The target is a DUF6894 family protein from Devosia, possibly a single domain of it.

Target sequence: MPRYFFDIKDDKESSVDSTGIELPNMDAAIREARRALAEMVGESLRDRGNGDIAVRIRDGAEGPVLLEVSLSTTMPDGKPKQK

Starting nanobody, numbered sequentially along the chain: QVQLVESGGALVQPGGSLRLSCAASGFTRSRFIMRWYRQAPGKEREWVAGMLQGHESKSYEDSVKGRFTISRDDARNTVYLQMNSLKPEDTAVYYCNVQNPRQYWGQGTQVTVSS

Predicted starting complex, target first:
């Protein structure tokens, strides 16, 4: 099975995955990254974080693949809400 | 605050079995990567096993395949390492690691395999 490396970052820090995990293919890796993002976003929103989270999938061949989520809030005057 | 506490390390004879636990607290139900590492005296810390929360795929270092099994109990927010057919070379301090997105480490639990 190929080995995929999941680098993760949010608005506070980043983490490089030097160990990886074996998965059947890139589609499986993308599914896991999407699940991770969904849960991380849920936690961030519940804790009033800004919601900016990214996962980068590396395998040395097909990658990198980047999945990003961000949240913005537009106030009535059309301007972004400050954090 | 986030904490990881390993338990279950013991002295066992070769061929014996042991189950390690890693109790996580301070995490919400966020998705994360869960791993076990080990460090023998005078050696660098090495990866042993890993899994993603919510996925059945598990990954093992070659020397433990077929002998060790990683698992989890989401209701108890706990990760396990079942170690069977233990060998003297499995002697090490075993560490739990969670990545979300920061990496969090436990304090470790000592496993000693000796006759």
């Amino acid at each position: 099975m190929p080995r995929y490396f999941f680098d993760i970052k949010d608005d506070k820090e980043s983490s490089v995955d030097s160990t990886g995990i074996e998965l059947p293919n890139m589609d499986a890796a993308i599914r896991e990254a999407r699940r991770a993002l969904a849960e991380m976003v849920g936690e961030s929103l519940r804790d009033r974080g800004n919601g900016d989270i990214a996962v980068r999938i590396r395998d040395g061949a097909e990658g990198p693949v980047l999945l990003e989520v961000s949240l913005s809030t537009t106030m009535p005057d059309g301007k972004p809400k400050q954090k | 605050q986030v904490q990881l506490v390993e338990s279950g390390g013991a002295l066992v004879q070769p061929g014996g079995s042991l189950r390690l636990s890693c109790a996580a607290s301070g995490f919400t139900r966020s998705r994360f990567i869960m791993r076990w590492y080990r460090q023998a005296p005078g050696k660098e810390r090495e990866w042993v096993a890993g899994m993603l929360q919510g996925h059945e795929s598990k990954s093992y270092e070659d020397s433990v395949k077929g002998r060790f099994t990683i698992s989890r109990d989401d209701a108890r927010n706990t990760v396990y390492l079942q170690m069977n057919s233990l060998k003297p070379e499995d002697t090490a301090v075993y560490y739990c690691n969670v990545q979300n997105p920061r990496q969090y480490w436990g304090q470790g639990t000592q496993v000693t395999v000796s006759s």

Every structure and outcome here is a computed prediction, and nothing has been measured in the lab.

The mutant combining L52H in CDR2 with Q99Y in CDR3 is predicted to bind more weakly than the starting nanobody, which remains the parent sequence. Leu52 rests against target Ile21 and Glu32, while Gln99 hydrogen-bonds to target Ser15 and the backbone of Phe6. The mutant has no reliable placement on the target. Histidine may be too polar beside Ile21, or tyrosine unable to reproduce the glutamine's bonds.

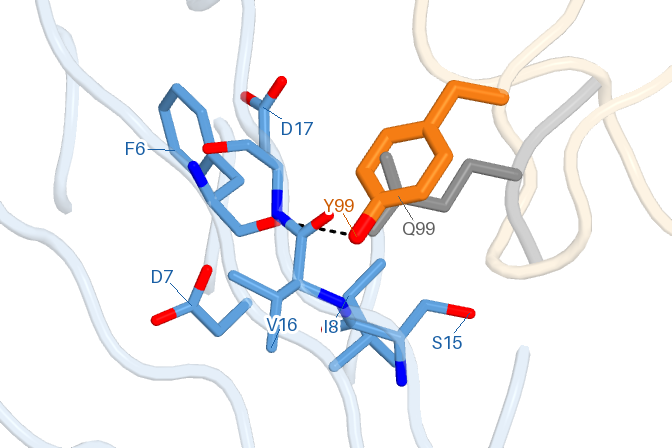
Q99Y near target Phe6, Ile8 and Ser15, with the old side chain in gray, the new one in orange and target residues in blue. Dashes in these pictures mark polar contacts in a single prediction; the text follows the consensus of the predictions, so the two can differ.

With F32I in CDR1, the nanobody is predicted to bind more tightly, and this becomes the parent sequence. Phe32 has no consistent partner, whereas Ile32 nestles against target Ile8, Ala36 and Met40. The compact, branched side chain probably fits this hydrophobic patch between strand and helix better than a ring. CDR2 also gains contacts: Leu52 reaches target Phe6, and Ser57 and the Gly54 backbone hydrogen-bond to target Glu32.

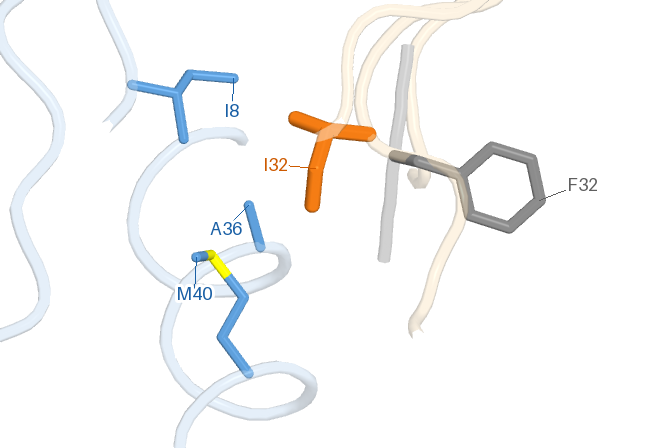
F32I with target Ile8, Ala36 and Met40.

Making I32A, Q53Y and P101W together gives a mutant predicted to bind far more weakly, with no dependable complex. In the parent sequence, Ile32 covers the hydrophobic patch, Gln53 lies against target Arg35 and Glu39, and Pro101 sits on target Ile8, Lys9, Asp10 and Glu13. Alanine may leave the patch underfilled, and the new aromatic rings may crowd their surroundings. None of these changes is kept.

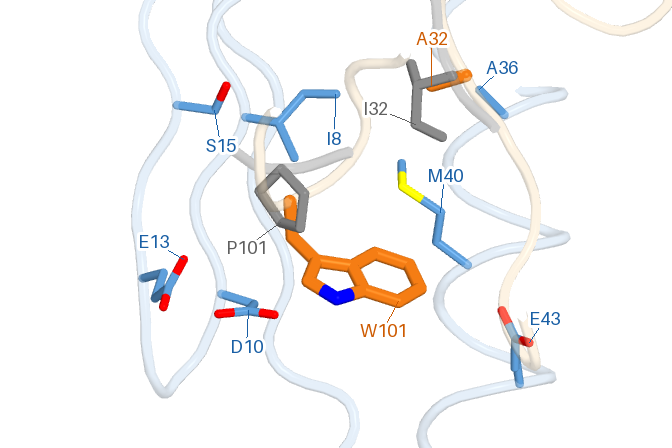
P101W and I32A with target Ile8, Asp10, Glu13, Ala36 and Met40.

The CDR1 pair R29I and R35K is predicted to bind much more weakly and is dropped. Binder Arg35 forms a salt bridge with target Asp17, leans on Thr19 and hydrogen-bonds to the Gly20 backbone. Arg29 bonds to target Glu43 through its own backbone. The mutant cannot be placed with confidence. Lysine keeps the charge but lacks arginine's branched hydrogen-bonding tip, while Ile29 removes a positive charge near an acidic surface; either could matter.

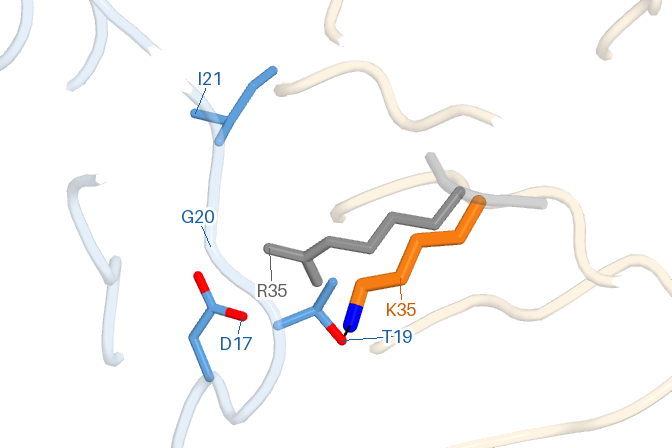
R35K with target Asp17, Thr19, Gly20 and Ile21.

A mutant carrying T28S in CDR1 with G50P and S57L in CDR2 is also predicted to bind far more weakly, so the parent sequence stands. Thr28 hydrogen-bonds to target Glu43, Gly50 just grazes target Ile21, and Ser57 hydrogen-bonds to target Glu32. No trustworthy arrangement emerges for the mutant. Serine retains the hydroxyl at 28, so likelier causes are leucine's inability to bond to glutamate or backbone strain from proline.

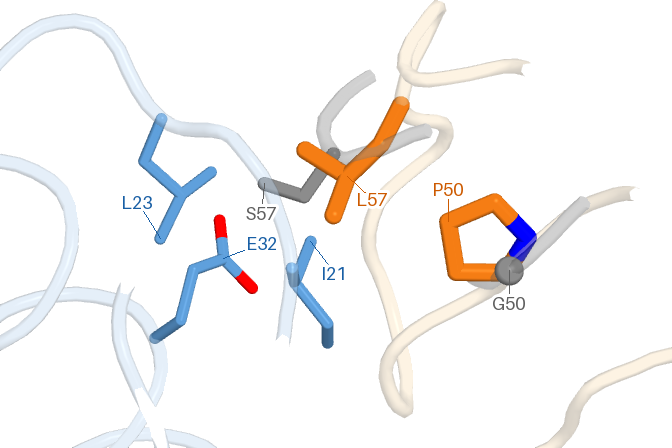
S57L and G50P with target Ile21, Leu23 and Glu32.

When R29E is paired with Y104G in CDR3, the nanobody is predicted to bind much more weakly, and its position on the target becomes uncertain. Arg29's bond to target Glu43 uses the backbone and could in principle survive, but a glutamate here may be repelled. Glycine removes the side chain of Tyr104, which hydrogen-bonds to target Glu13, and may loosen the loop. Neither change is retained.

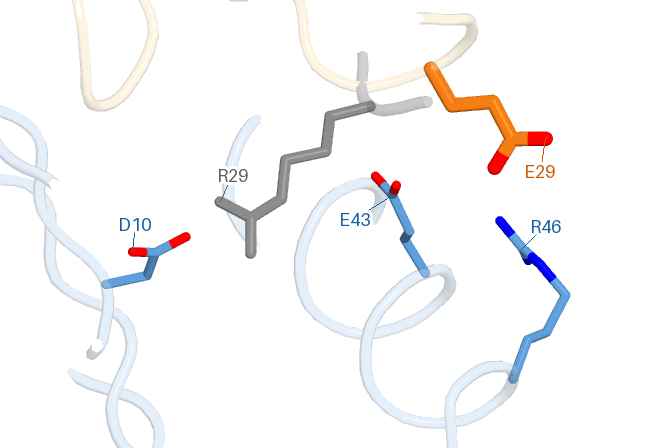
R29E near target Asp10, Glu43 and Arg46, with the mutant overlaid on the earlier design's pose.

G54A and S59A, both in CDR2, yield a mutant predicted to bind far more weakly, and it is set aside. The Gly54 backbone hydrogen-bonds to target Glu32, while Ser59 fits against target Ile21 and Glu22 and bonds to the latter's backbone. Small as the changes are, no convincing complex forms. Alanine may restrict the turn at 54, and it lacks the hydroxyl at 59.

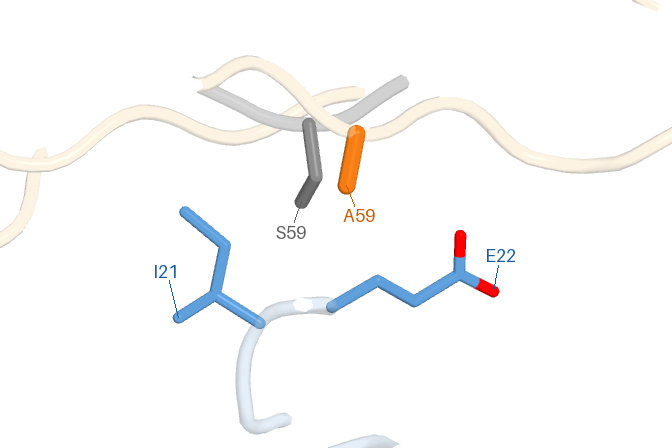
S59A with target Ile21 and Glu22.

Combining L52A with S57V produces a nanobody predicted to bind much more weakly, again without a settled position. Leu52 spans target Phe6, Ile21, Leu23 and Glu32, a largely hydrophobic surface that alanine is probably too short to cover. Valine, like leucine earlier, cannot replace Ser57's hydrogen bond to target Glu32. The parent sequence is unchanged.

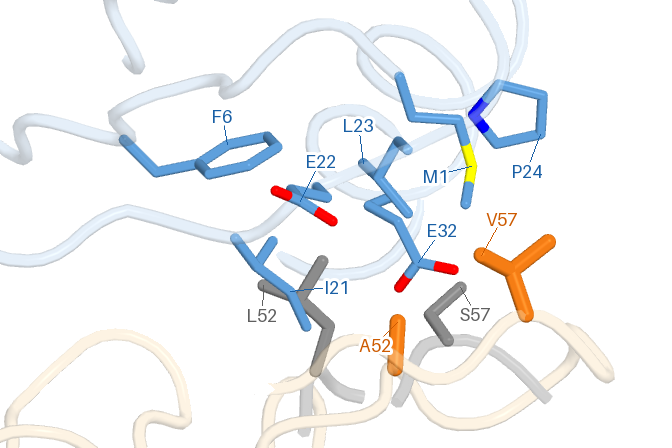
L52A and S57V with target Phe6, Ile21, Leu23 and Glu32.

L52A together with R102L in CDR3 is likewise predicted to bind far more weakly and is discarded. Arg102 lies along target Glu13 and forms a salt bridge that leucine cannot make. The mutant has no reliable placement. Sharing L52A with the previous mutant casts suspicion on the shortened side chain, although its partner changes could also explain both results.

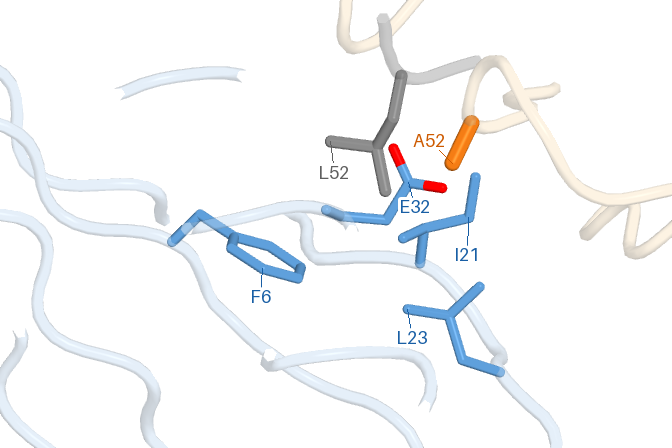
L52A with target Phe6, Ile21, Leu23 and Glu32.

On its own, Q103N in CDR3 is predicted to bind much more weakly, so Gln103 stays. The glutamine only brushes target Ser15 and Val16, yet shortening it by a methylene leaves no dependable complex. Such light contact does not explain so large an effect.

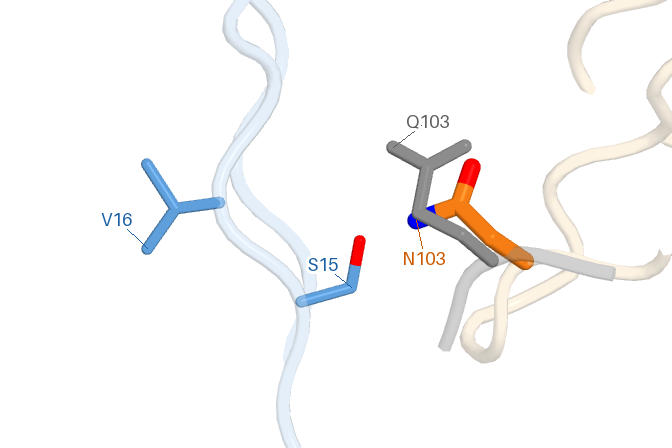
Q103N with target Ser15 and Val16.

The mutant with L52E, H55W and R102Q is predicted to bind far more weakly and is not carried forward. Its arrangement on the target is unresolved. Glu52 would bring a negative charge to a hydrophobic surface beside target Glu32, and Gln102 cannot keep the salt bridge to target Glu13. His55 in CDR2 has no regular partner, so tryptophan's contribution is hard to judge.

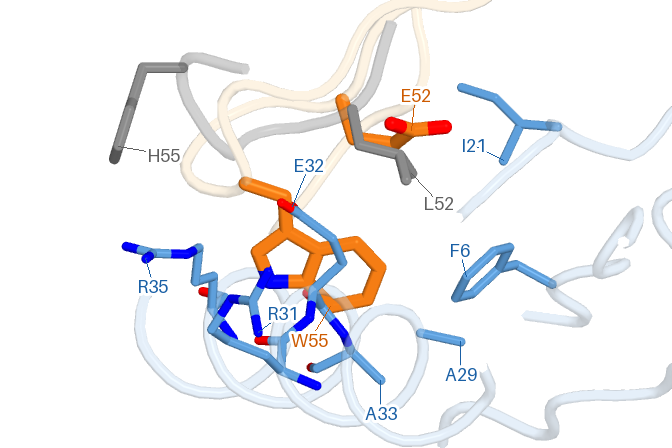
L52E and H55W near target Phe6, Ile21, Glu32 and Arg35, with the mutant superimposed on the earlier design's pose.

S30P alone, in CDR1, gives a nanobody predicted to bind much more weakly, and Ser30 is kept. The serine rests on target Glu39, whereas proline makes no lasting contact. Binder Arg35 also loses its hydrogen bond to the target Gly20 backbone. Proline restricts the backbone and has no amide hydrogen, so it may reshape the loop.

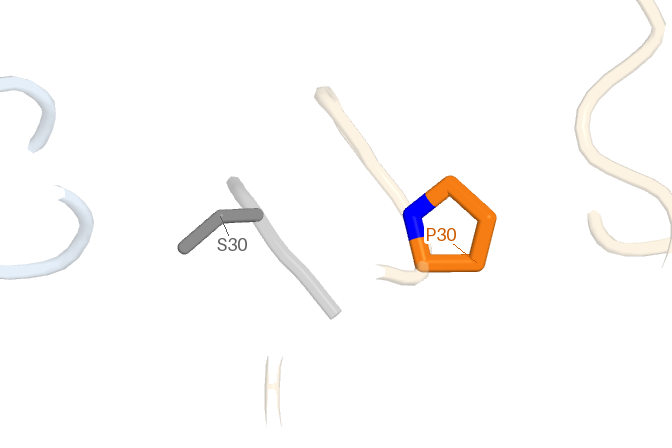
S30P with the old binder overlaid on the new pose, and no target residue near enough to draw.

With L52Y, P101Y and Y104N, the mutant is predicted to bind far more weakly and has no credible placement, leaving the parent sequence as it is. Tyr52 would add a hydroxyl where leucine meets target Phe6, Ile21 and Leu23. Tyr101, like tryptophan earlier, may be too bulky against the target strands. Asn104 may fall short of target Glu13, which Tyr104 reaches.

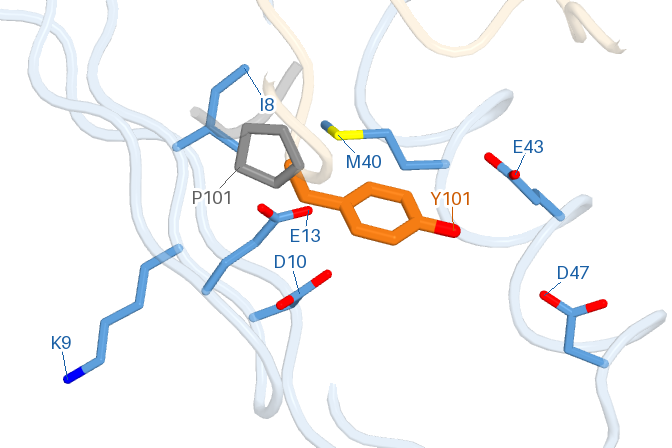
P101Y with target Ile8, Lys9, Asp10 and Glu13.

The combination of S30I, L52F and P101A is predicted to bind more tightly and becomes the parent sequence. Ile30 keeps the contact with target Glu39 and adds a backbone hydrogen bond to Glu43. Phe52 covers the same target residues as leucine. Ala101 gives up target Ile8 but pairs backbone to backbone with Ser14 and Ser15, plausibly helped by an amide hydrogen that proline lacks. Nearby, the Asn100 backbone bonds to target Ser15, and Gln103 to the target Val16 backbone. Hydrogen bonds from binder Thr28, Gly54 and Tyr104 are lost. Closer pairing along CDR3 may explain the gain, but no change is isolated.

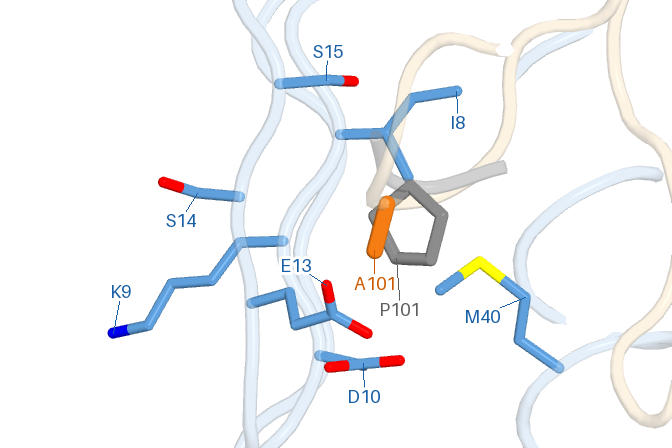
P101A with target Lys9, Asp10, Glu13, Ser14 and Ser15.

Adding R31I in CDR1 and Q53R in CDR2 gives a mutant predicted to bind more tightly still, and both changes enter the parent sequence. Neither arginine nor isoleucine at 31 touches the target consistently. Gln53 has no stable partner by this stage, but Arg53 forms a salt bridge with target Glu39. Binder Arg29 also switches its salt bridge from target Asp10 to Asp47. Better charge matching along the acidic helix is a plausible reason, though R31I could act indirectly.

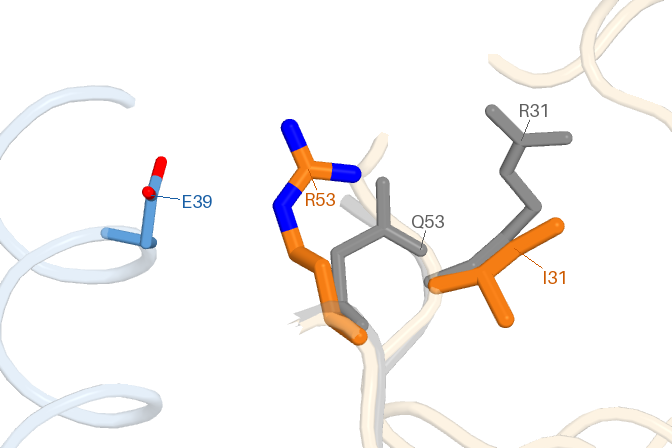
Q53R and R31I with target Glu39.

The single change S59Q is predicted to bind much more weakly and is not adopted. Glutamine touches target Ile21 and Leu23 but loses serine's hydrogen bond to the Glu22 backbone. Binder His55 gains contact with target Arg35, while Trp47 leaves target Arg3, Ser57 no longer rests on target Glu32, and Lys65 loses its salt bridge to target Glu22. The longer side chain seems to displace this edge of the interface.

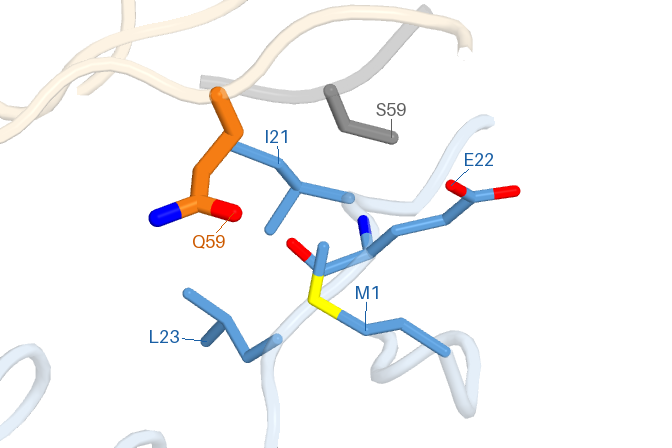
S59Q with target Ile21, Glu22 and Leu23.

Together, R35K, F52I and E56Q are predicted to bind more weakly, and the parent sequence is retained. Lys35 keeps the salt bridge to target Asp17 and bonds to Thr19, but misses the Gly20 backbone. Ile52 loses target Ile21, and Gln56 in CDR2 gives up Glu56's salt bridge to target Arg35. Binder Ile33 and Gln99 gain some packing, but the hydrogen bonds from Tyr37 to target Thr19 and from Gln99 to the target Phe6 backbone disappear. The losses apparently outweigh the gains.

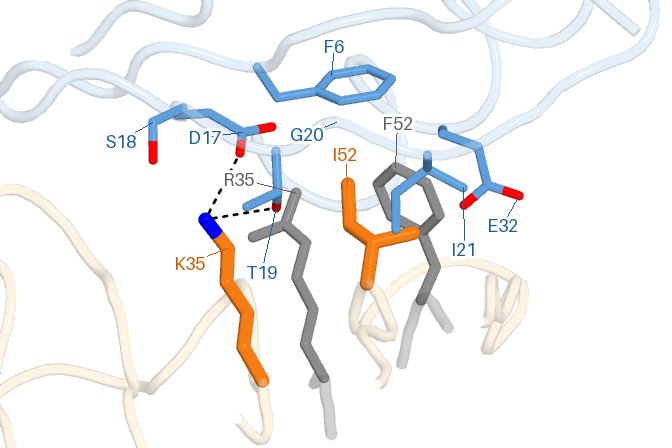
F52I and R35K with target Phe6, Asp17, Thr19, Gly20, Ile21 and Glu32.

The best design carries S30I, R31I, F32I, L52F, Q53R and P101A. It is predicted to bind far more tightly than the starting nanobody, with a confidently modelled interface.

Its sequence: QVQLVESGGALVQPGGSLRLSCAASGFTRIIIIMRWYRQAPGKEREWVAGMFRGHESKSYEDSVKGRFTISRDDARNTVYLQMNSLKPEDTAVYYCNVQNARQYWGQGTQVTVSS

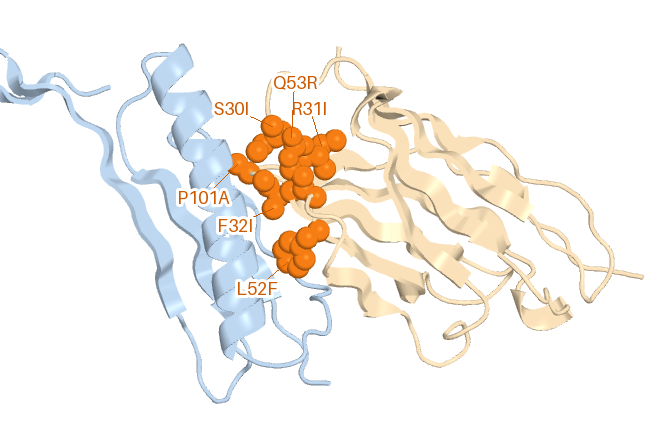
The whole final complex, with the target in pale blue, the binder in pale orange and side chains that differ from the start as orange spheres.

For this target, the predictions favor hydrophobic contacts bordered by well-placed polar groups. Binder Ile32 fits target Ile8 and Ala36, while Ile33 and Phe52 cover target Phe6, with Phe52 extending to Ile21. In CDR3, a small residue at 101 with a free backbone amide suits pairing with target Ser14 and Ser15, flanked by hydrogen bonds from Gln99, Asn100 and Gln103.

The favored charges are binder arginines at 29, 35 and 53, facing target Asp47, Asp17 and Glu39, with Lys65 opposite target Glu22 and Glu56 opposite target Arg35. Serines at 57 and 59 supply short hydrogen-bonding side chains, and framework Tyr37 and Trp47 meet target Thr19.

The clearest changes to avoid, each tested alone, are proline at 30, glutamine at 59 and asparagine at 103. From combined changes, the predictions also caution against small or polar residues at 52, large aromatics at 101, nonpolar residues at 57, lysine at 35, and removing the positive charge at 29 or 102.